Q: The target is the probable esterase KAI2 from the parasitic plant Striga hermonthica.

Its sequence is: MGNSEDYYGGMDQETMDHMLAAFEKNPTSFYMDAALLLVGGSPESVAVEEFKRTMVKERPDIVLHRARWMYSYELRPYLDQITIPCHVIQSSKDPMMPVEVAEYIHRSLSGRSVLELIPTEGHLPHLSSPELTNPVLLRHIRQDI

The starting minibinder, 76 residues long, is: GEEYDIDGRRVRLLTSRQTVKDPDGRPVEVAAVAFLVENPEKNRRSLILYLSFSSAGFYEHVIYAAALRRALKELQ

Structure prediction before any mutation:
């Protein structure tokens, strides 16, 4: 479950249980499985390997427990108080965060805002698809709204 | 903090940490990351909420922030 009557985003319990069971059977595979889930793509990709290297110090149970509490939970109580112009940017196929999250945030901001979905798969498209992601980030960095 | 100059705009990662409770009542540390973009030419600020990257705690914040810092360096 993991969802409430309110909006929710994050890794579901079934996926968490699967990854923890895989860790118990083969601890060295946990970091690859997590990297593939979050980044997307193939195990041979530079992005997956780089992400795996950054995760090696993390305890698996803490990583997975915290993944249920997505970025959007941190913002929900404050969205109507943000008056600075905001660019809301999300990957269109994010296994950790449904696009409804970006739509909710965009709809709930009281200041000017724009919404753009990057046509990428994965939670970290700046690592996995920089050729698609970086131009979008740069355009929004350059654009006053 | 780390600041980047991207095409005349000053870009800074904003981070915060909070302790909240999960549905089971356990304390969980969460972090939020956003880009603050300053346009000095027009004296304007904006925020980029990059939602394809999320943080759910201190350790995950370190991973997310390092990856984003690298991306920002590549945009400089």
């Amino acid at each position: 479950m993991g969802n409430s009557e309110d909006y929710y985003g994050g890794m579901d319990q079934e996926t968490m249980d699967h990854m923890l069971a895989a860790f118990e059977k083969n601890p060295t595979s946990f970091y690859m499985d997590a990297a593939l889930l979050l980044v997307g793509g193939s195990p041979e990709s530079v992005a997956v390997e780089e992400f795996k290297r950054t995760m090696v110090k993390e305890r698996p149970d803490i990583v997975l427990h915290r993944a249920r509490w997505m970025y959007s939970y941190e913002l929900r109580p404050y969205l109507d108080q943000i008056t600075i112009p905001c660019h809301v940017i999300q990957s269109s196929k994010d296994p950790m965060m449904p696009v409804e999250v970006a739509e909710y945030i965009h709809r709930s901001l009281s200041g000017r805002s724009v919404l753009e979905l990057i046509p990428t798969e994965g939670h970290l498209p700046h690592l996995s698809s920089p050729e698609l992601t970086n131009p979008v980030l740069l355009r929004h960095i350059r654009q006053d709204i | 903090g780390e600041e980047y100059d991207i095409d005349g705009r000053r870009v800074r990662l904003l981070t915060s940490r909070q302790t909240v409770k999960d549905p089971d009542g356990r304390p969980v540390e969460v972090a939020a990351v956003a880009f603050l973009v300053e346009n000095p030419e027009k004296n304007r600020r904006s925020l980029i909420l990059y939602l394809s990257f999320s943080s759910a705690g201190f350790y995950e914040h370190v991973i997310y922030a390092a990856a984003l810092r690298r991306a920002l360096k590549e945009l400089q």

Where does it sit?

A: The binder's fourth strand pairs with the target strand around His87 and Ile89, while its other strands, loops and helix meet nearby target helices and loops. All structures and outcomes here come from computed predictions of the interface, with no affinity measured.

Q: The first step changes the binder by p.Asp22Leu + p.Val30Tyr + p.Arg45Val + p.Leu68His. What happens?

A: In the strands, Asp22 hydrogen-bonds to target His65 and touches Trp69, Val30 meets target Glu74, and Arg45 grazes target Ile84 and Pro85. Helical Leu68 rests on target His126. The combination is expected to hurt, so the start remains the running best. The binder shifts: Tyr30 reaches target Trp69 and Val45 target Ile84, but Leu22 and His68 have no lasting partners, which may explain the loss.

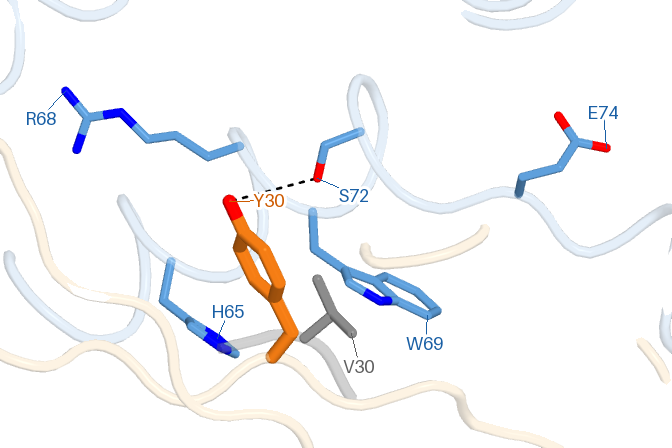
The p.Val30Tyr mutation, old side chain gray and new orange, with target residues including Trp69 and Glu74 in blue. Dashes in these pictures mark polar contacts in a single prediction; some don't hold up in repeat predictions, and the text doesn't count them.

Q: What about p.Asp22Tyr + p.Glu29Tyr + p.Leu49His + p.Ala56Tyr?

A: Asp22 bonds to target His65, Glu29 and Ala56 brush target Arg66, and Leu49, in the pairing strand, lies against target Cys86 and Val88. This is a poorer predicted binder and is dropped. In a shifted pose, Tyr22 meets target Ile62 and Arg66, while the other new tyrosines contribute little. His49 keeps only the backbone pairing. The lost hydrogen bond at position 22 is one possible cause.

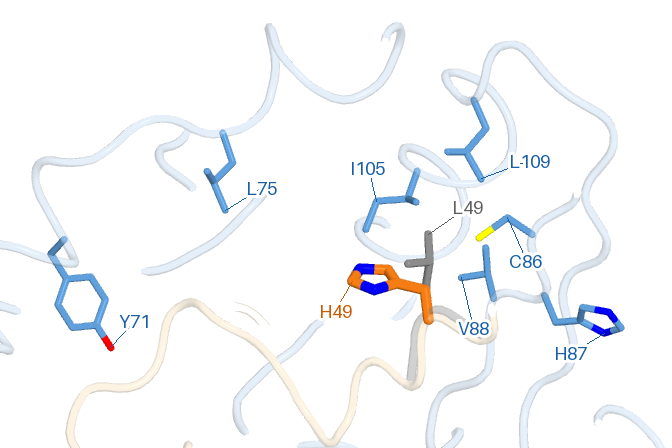
The p.Leu49His mutation beside target Cys86, His87 and Val88.

Q: And p.Arg9Lys + p.Glu60Asp?

A: Arg9, in the second strand, touches target Ile141 and Arg142, bonds to their backbone and forms a salt bridge with target Asp144. Loop residue Glu60 has no regular partner. The pair is predicted to stabilize the complex and becomes the running best. Lys9, still positive, preserves those polar links, and Asp60 stays free. Binder Phe58 now reaches target Phe51 and Met55, so added hydrophobic burial may help, though neither mutation can be credited alone.

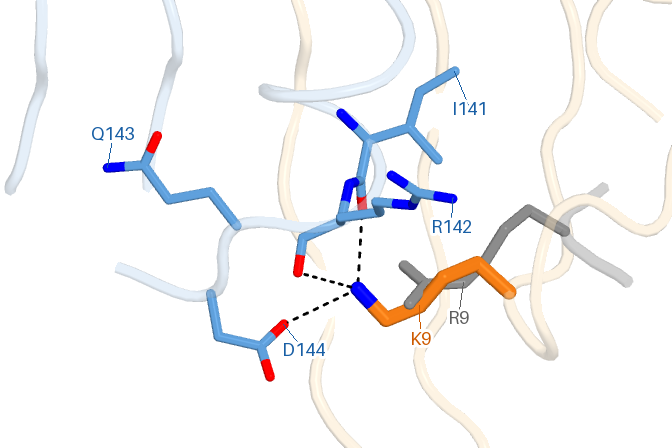
The p.Arg9Lys mutation with target Ile141, Arg142 and Asp144.

Q: How does p.Gln18Ile + p.Leu49Ser fare on that design?

A: Second-strand Gln18 hydrogen-bonds to target Tyr78, and Leu49 covers target Cys86 and Val88. The prediction is essentially unchanged, and neither mutation is kept. Ile18 still touches Tyr78, without the bond. Ser49 gives up the packing but stays paired with target His87 and Ile89, suggesting that the backbone matters most here.

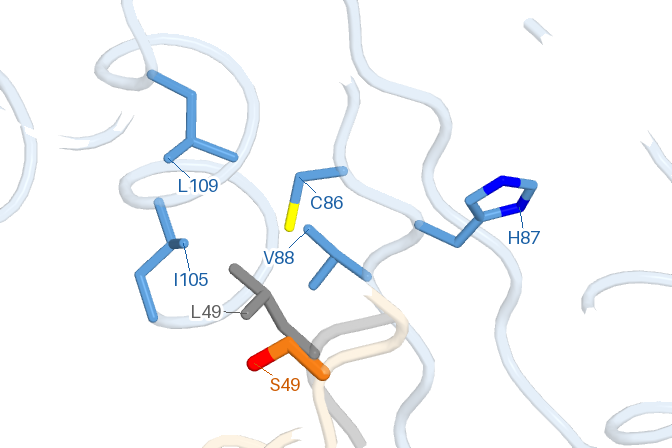
The p.Leu49Ser mutation near target Cys86, His87 and Val88.

Q: What comes of p.Leu13Arg + p.Phe35Asp + p.Arg44Lys + p.Ala67Leu?

A: In the sheet, Leu13 has no target partner, Phe35 touches target Leu137 and Arg44 skims target Asp144. Helical Ala67 meets target Leu127. Neither gain nor loss is predicted, so the running best stands. The binder moves, and Arg13 hydrogen-bonds to target His126 while the other mutated positions loosen or lose their contacts. These effects may cancel.

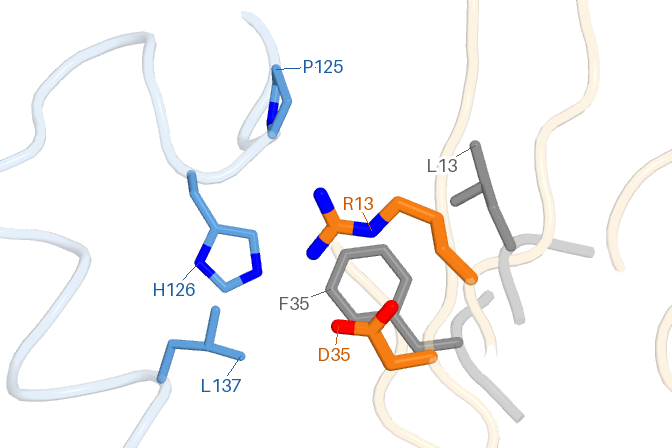
The p.Leu13Arg and p.Phe35Asp mutations with target Pro125, His126 and Leu137.

Q: What does p.Ile48Trp + p.Ala71Tyr do?

A: Ile48, in the pairing strand, nestles among target His87, Ile89, His140 and Ile141; helical Ala71 just reaches target Asn134. The result is a large predicted loss, and it is discarded. Trp48 retains those neighbors and adds target Leu137, while Tyr71 bonds to Asn134 and touches target His126 and Leu137. Binder Phe35 loses Leu137, however, and Phe58 loses target Phe51. The bulky rings may crowd the interface, though their own contacts don't explain the drop.

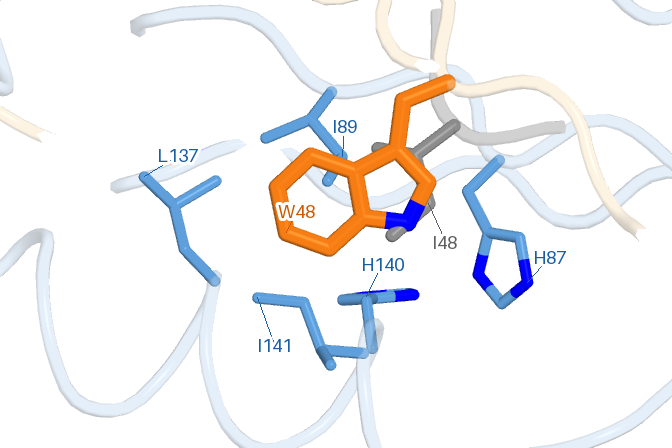
The p.Ile48Trp mutation among target His87, Ile89, Leu137, His140 and Ile141.

Q: And p.Val30Ala + p.Ser46Gly?

A: Val30 now lies against target Tyr73, and Ser46 against target Pro85. The pair is predicted to destabilize the complex and is set aside. Ala30 touches target Tyr71 and Tyr73, but Gly46 hardly reaches Pro85. Glycine's flexibility could loosen the pairing strand.

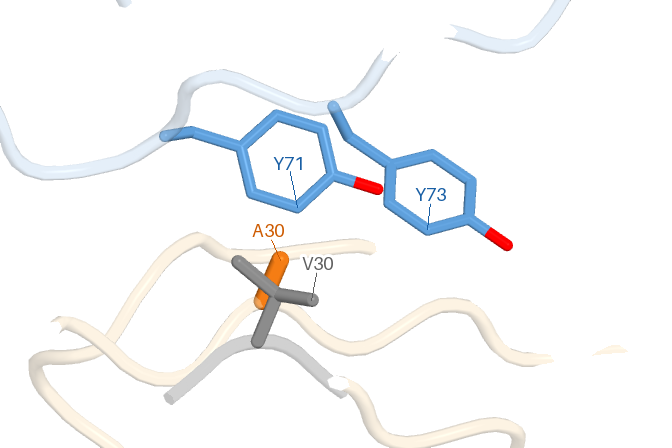
The p.Val30Ala mutation beside target Tyr71 and Tyr73.

Q: How about p.Leu47Phe + p.Glu74Pro?

A: Leu47 fits against target Ile82, Ile84 and Cys86, and the binder's helical Glu74 grazes target Asn134. This step is expected to hurt and is not kept. Phe47 maintains the strand pairing but loses Ile82, and Pro74 has no lasting contact. The ring may fit less well, or proline may disturb the helix.

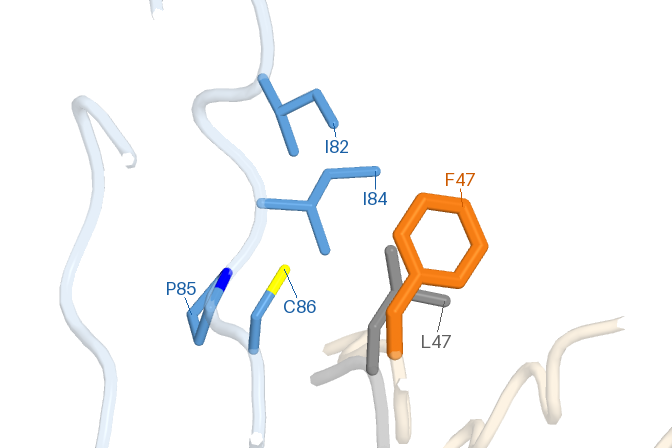
The p.Leu47Phe mutation with target Ile82, Ile84, Pro85 and Cys86.

Q: What follows from p.Asp22Leu + p.Lys42Met?

A: Asp22 hydrogen-bonds to target His65, and loop residue Lys42 brushes target Asp144. This is a far poorer predicted binder, so the running best stays. Neither replacement holds a contact. The pose changes, separating binder Pro23 from target Trp69 and binder Phe58 from target Phe51 and Met55. Aspartate may provide a polar anchor that leucine cannot, although its effect isn't isolated.

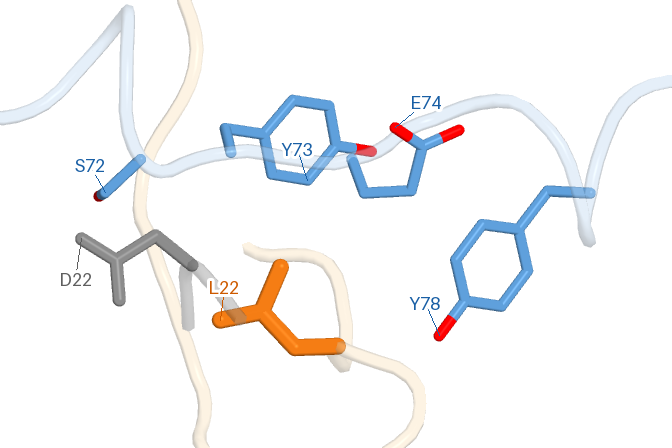
The p.Asp22Leu mutation, old binder overlaid on the new pose, with target Ser72, Tyr73, Glu74 and Tyr78.

Q: What about p.Gln18Arg + p.Ala32His + p.Val33Ile + p.Ile63Leu?

A: Gln18 bonds to target Tyr78, third-strand Ala32 and Val33 lack regular partners, and helical Ile63 touches target Glu50. The set brings a predicted gain and is carried forward. His32 takes over against Tyr78, Arg18 skims target Glu74, Ile33 stays free, and Leu63 meets target Thr54. Elsewhere, binder Asp22 gains a salt bridge to target Arg66, and Phe58 a backbone bond to target Val56. The benefit may come partly from these indirect adjustments.

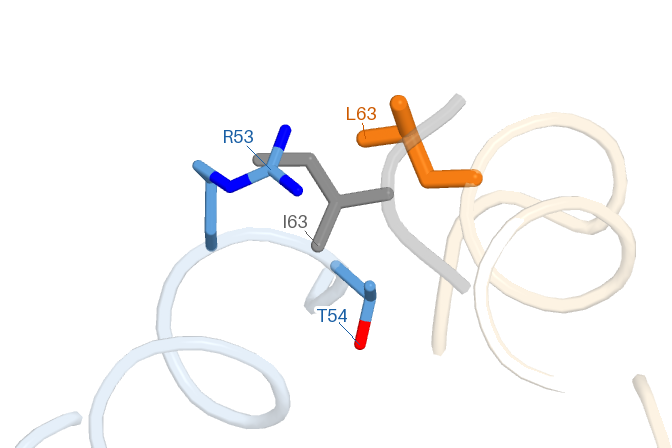
The p.Ile63Leu mutation, old binder overlaid on the new pose, beside target Arg53 and Thr54.

Q: From there, what does p.Pro23Val + p.Asp60Thr do?

A: Both sit in loops: Pro23 rests on target His65 and Trp69, and Asp60 now shares a backbone bond with target Thr54. The change is predicted to destabilize the complex and is dropped. Val23 only grazes target Ser72, Thr60 disengages, and binder Asp22 loses its salt bridge. Proline's rigidity may help position that neighboring aspartate.

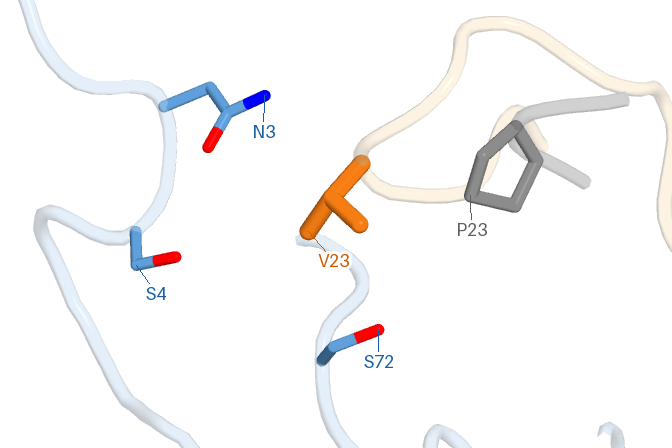
The p.Pro23Val mutation, old binder overlaid on the new pose, with target Asn3, Ser4 and Ser72.

Q: And p.Ile6Phe + p.Asp22Trp + p.Leu49Val + p.Tyr59Leu?

A: First-strand Ile6 touches target Ile141, Asp22 pairs with target Arg66, and Leu49 covers target Cys86 and Val88. Loop residue Tyr59 lies among target Phe51, Thr54 and Met96, bonding to target His123. A large predicted loss leaves the running best in place. The binder shifts, with Phe6 adding target Leu138, Trp22 meeting target Ile62 and His65, and Leu59 moving to target Leu38 and Met55. Val49 keeps only backbone pairing. The new packing probably cannot replace the polar links at positions 22 and 59.

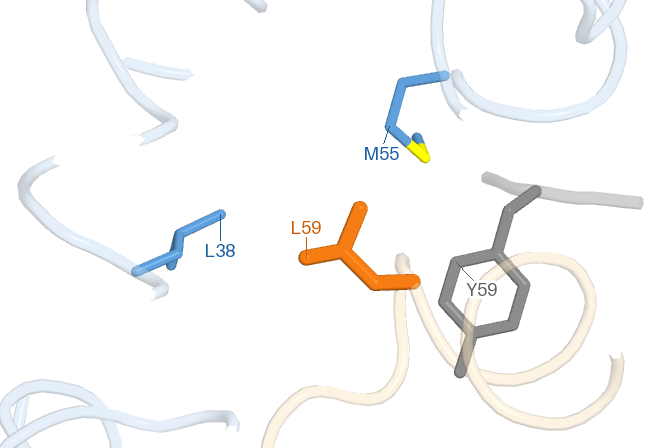
The p.Tyr59Leu mutation, old binder overlaid on the new pose, near target Leu38 and Met55.

Q: How does p.Tyr50Phe + p.Leu51Gly fare?

A: Tyr50, in the pairing strand, hydrogen-bonds to target His126 amid target Ile89, Pro125, Thr133 and Leu137. Leu51, just beyond, touches target His123 and Pro125. The predicted outcome is about level, and the pair is not adopted. Phe50 retains the packing without the hydrogen bonding, and Gly51 keeps its backbone bond to Ile89. The hydroxyl and the leucine side chain both appear dispensable.

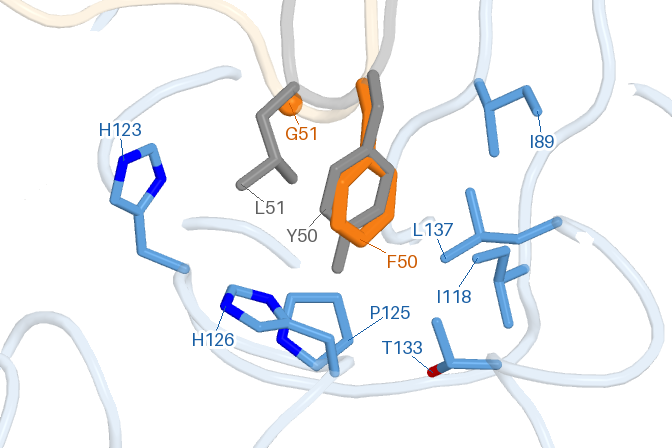
The p.Tyr50Phe and p.Leu51Gly mutations with target Ile89, His123, Pro125 and His126.

Q: What about p.Leu51Gly + p.Tyr64His?

A: Leu51 has those same contacts, and helical Tyr64 lightly touches target Thr54, His123 and Leu124. This is a comparable predicted binder, so the running best holds. Gly51 again bonds to target Ile89, and His64 remains peripheral, so probably little of value is removed.

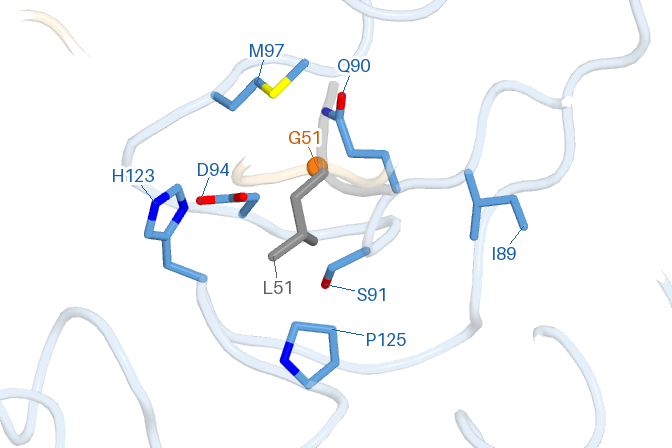
The p.Leu51Gly mutation near target Ile89, His123 and Pro125.

Q: And p.Ala34Ser + p.Tyr50Phe?

A: Third-strand Ala34 brushes target Tyr78, and Tyr50 bonds to target His126. No real change is expected, and neither is retained. Ser34 still only brushes Tyr78, while Phe50 keeps tyrosine's neighbors, again suggesting that the ring does the work.

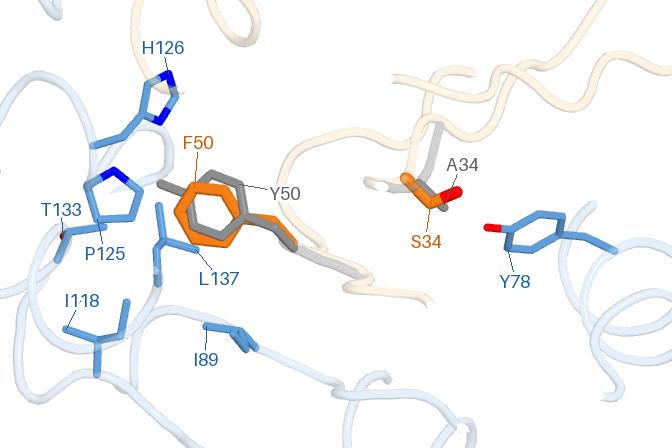
The p.Tyr50Phe and p.Ala34Ser mutations with target Tyr78, Ile89, His126 and Leu137.

Q: What happens with p.Phe58Tyr + p.Leu75Val?

A: Loop residue Phe58 is surrounded by target Met11, Leu38, Phe51, Met55, Val63 and Met96. The binder's helical Leu75 touches target Asn134 and Leu137. The pair is expected to hurt badly and is discarded. The pose shifts, Tyr58 has no lasting target contact, and Val75 moves to target Leu138. Burying a hydroxyl in such a greasy pocket is probably costly, though the valine may contribute.

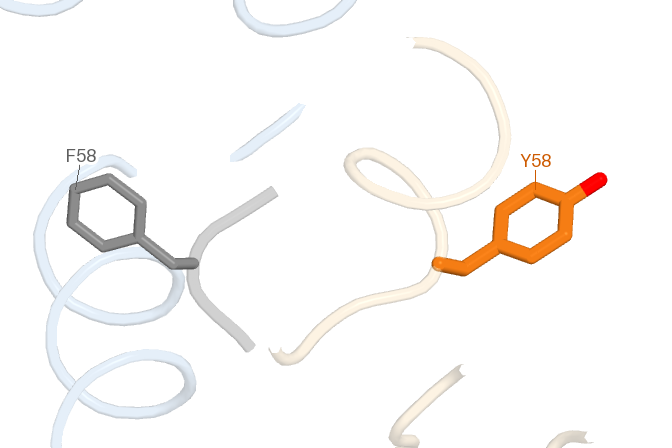
The p.Phe58Tyr mutation, old binder overlaid on the new pose, with no target residue near enough to draw.

Q: Which design comes out best overall?

A: The one carrying p.Arg9Lys + p.Gln18Arg + p.Ala32His + p.Val33Ile + p.Glu60Asp + p.Ile63Leu. It is a far better predicted binder than the start, with a confidently modelled interface.

Its sequence is: GEEYDIDGKRVRLLTSRRTVKDPDGRPVEVAHIAFLVENPEKNRRSLILYLSFSSAGFYDHVLYAAALRRALKELQ

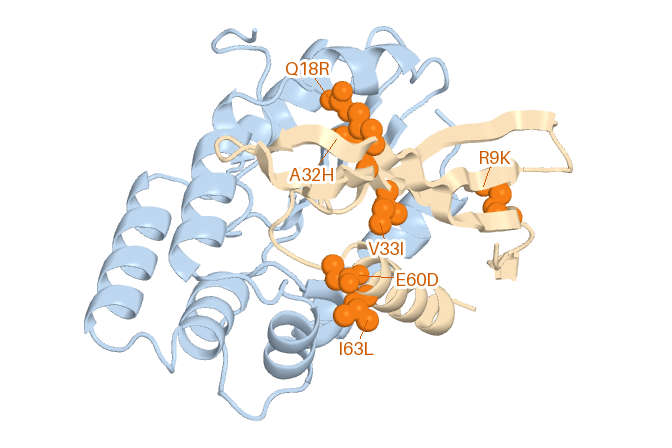
The whole final complex, target pale blue and binder pale orange, with side chains that differ from the start as orange spheres.

Q: So what does this target want from a binder?

A: The predictions favor backbone pairing from binder positions 47, 49 and 51 to target Pro85, His87 and Ile89, supported by aliphatic Leu47 and Ile48 and an aromatic ring at 50. Serine at 49 and glycine at 51 seem tolerated.

Around that strand, they favor Phe58 in the hydrophobic pocket, Tyr59 bonding to target His123, a positive residue at 9 facing target Asp144, and Asp22 with Pro23 beside target His65, Arg66 and Trp69.

Every step replacing Asp22 shifts the pose and brings a predicted loss. The predictions also discourage bulky rings at 48 and 71 together, a hydroxyl at 58, glycine at 46 and proline at 74. Because the mutations always come in groups, each single-position preference remains an inference.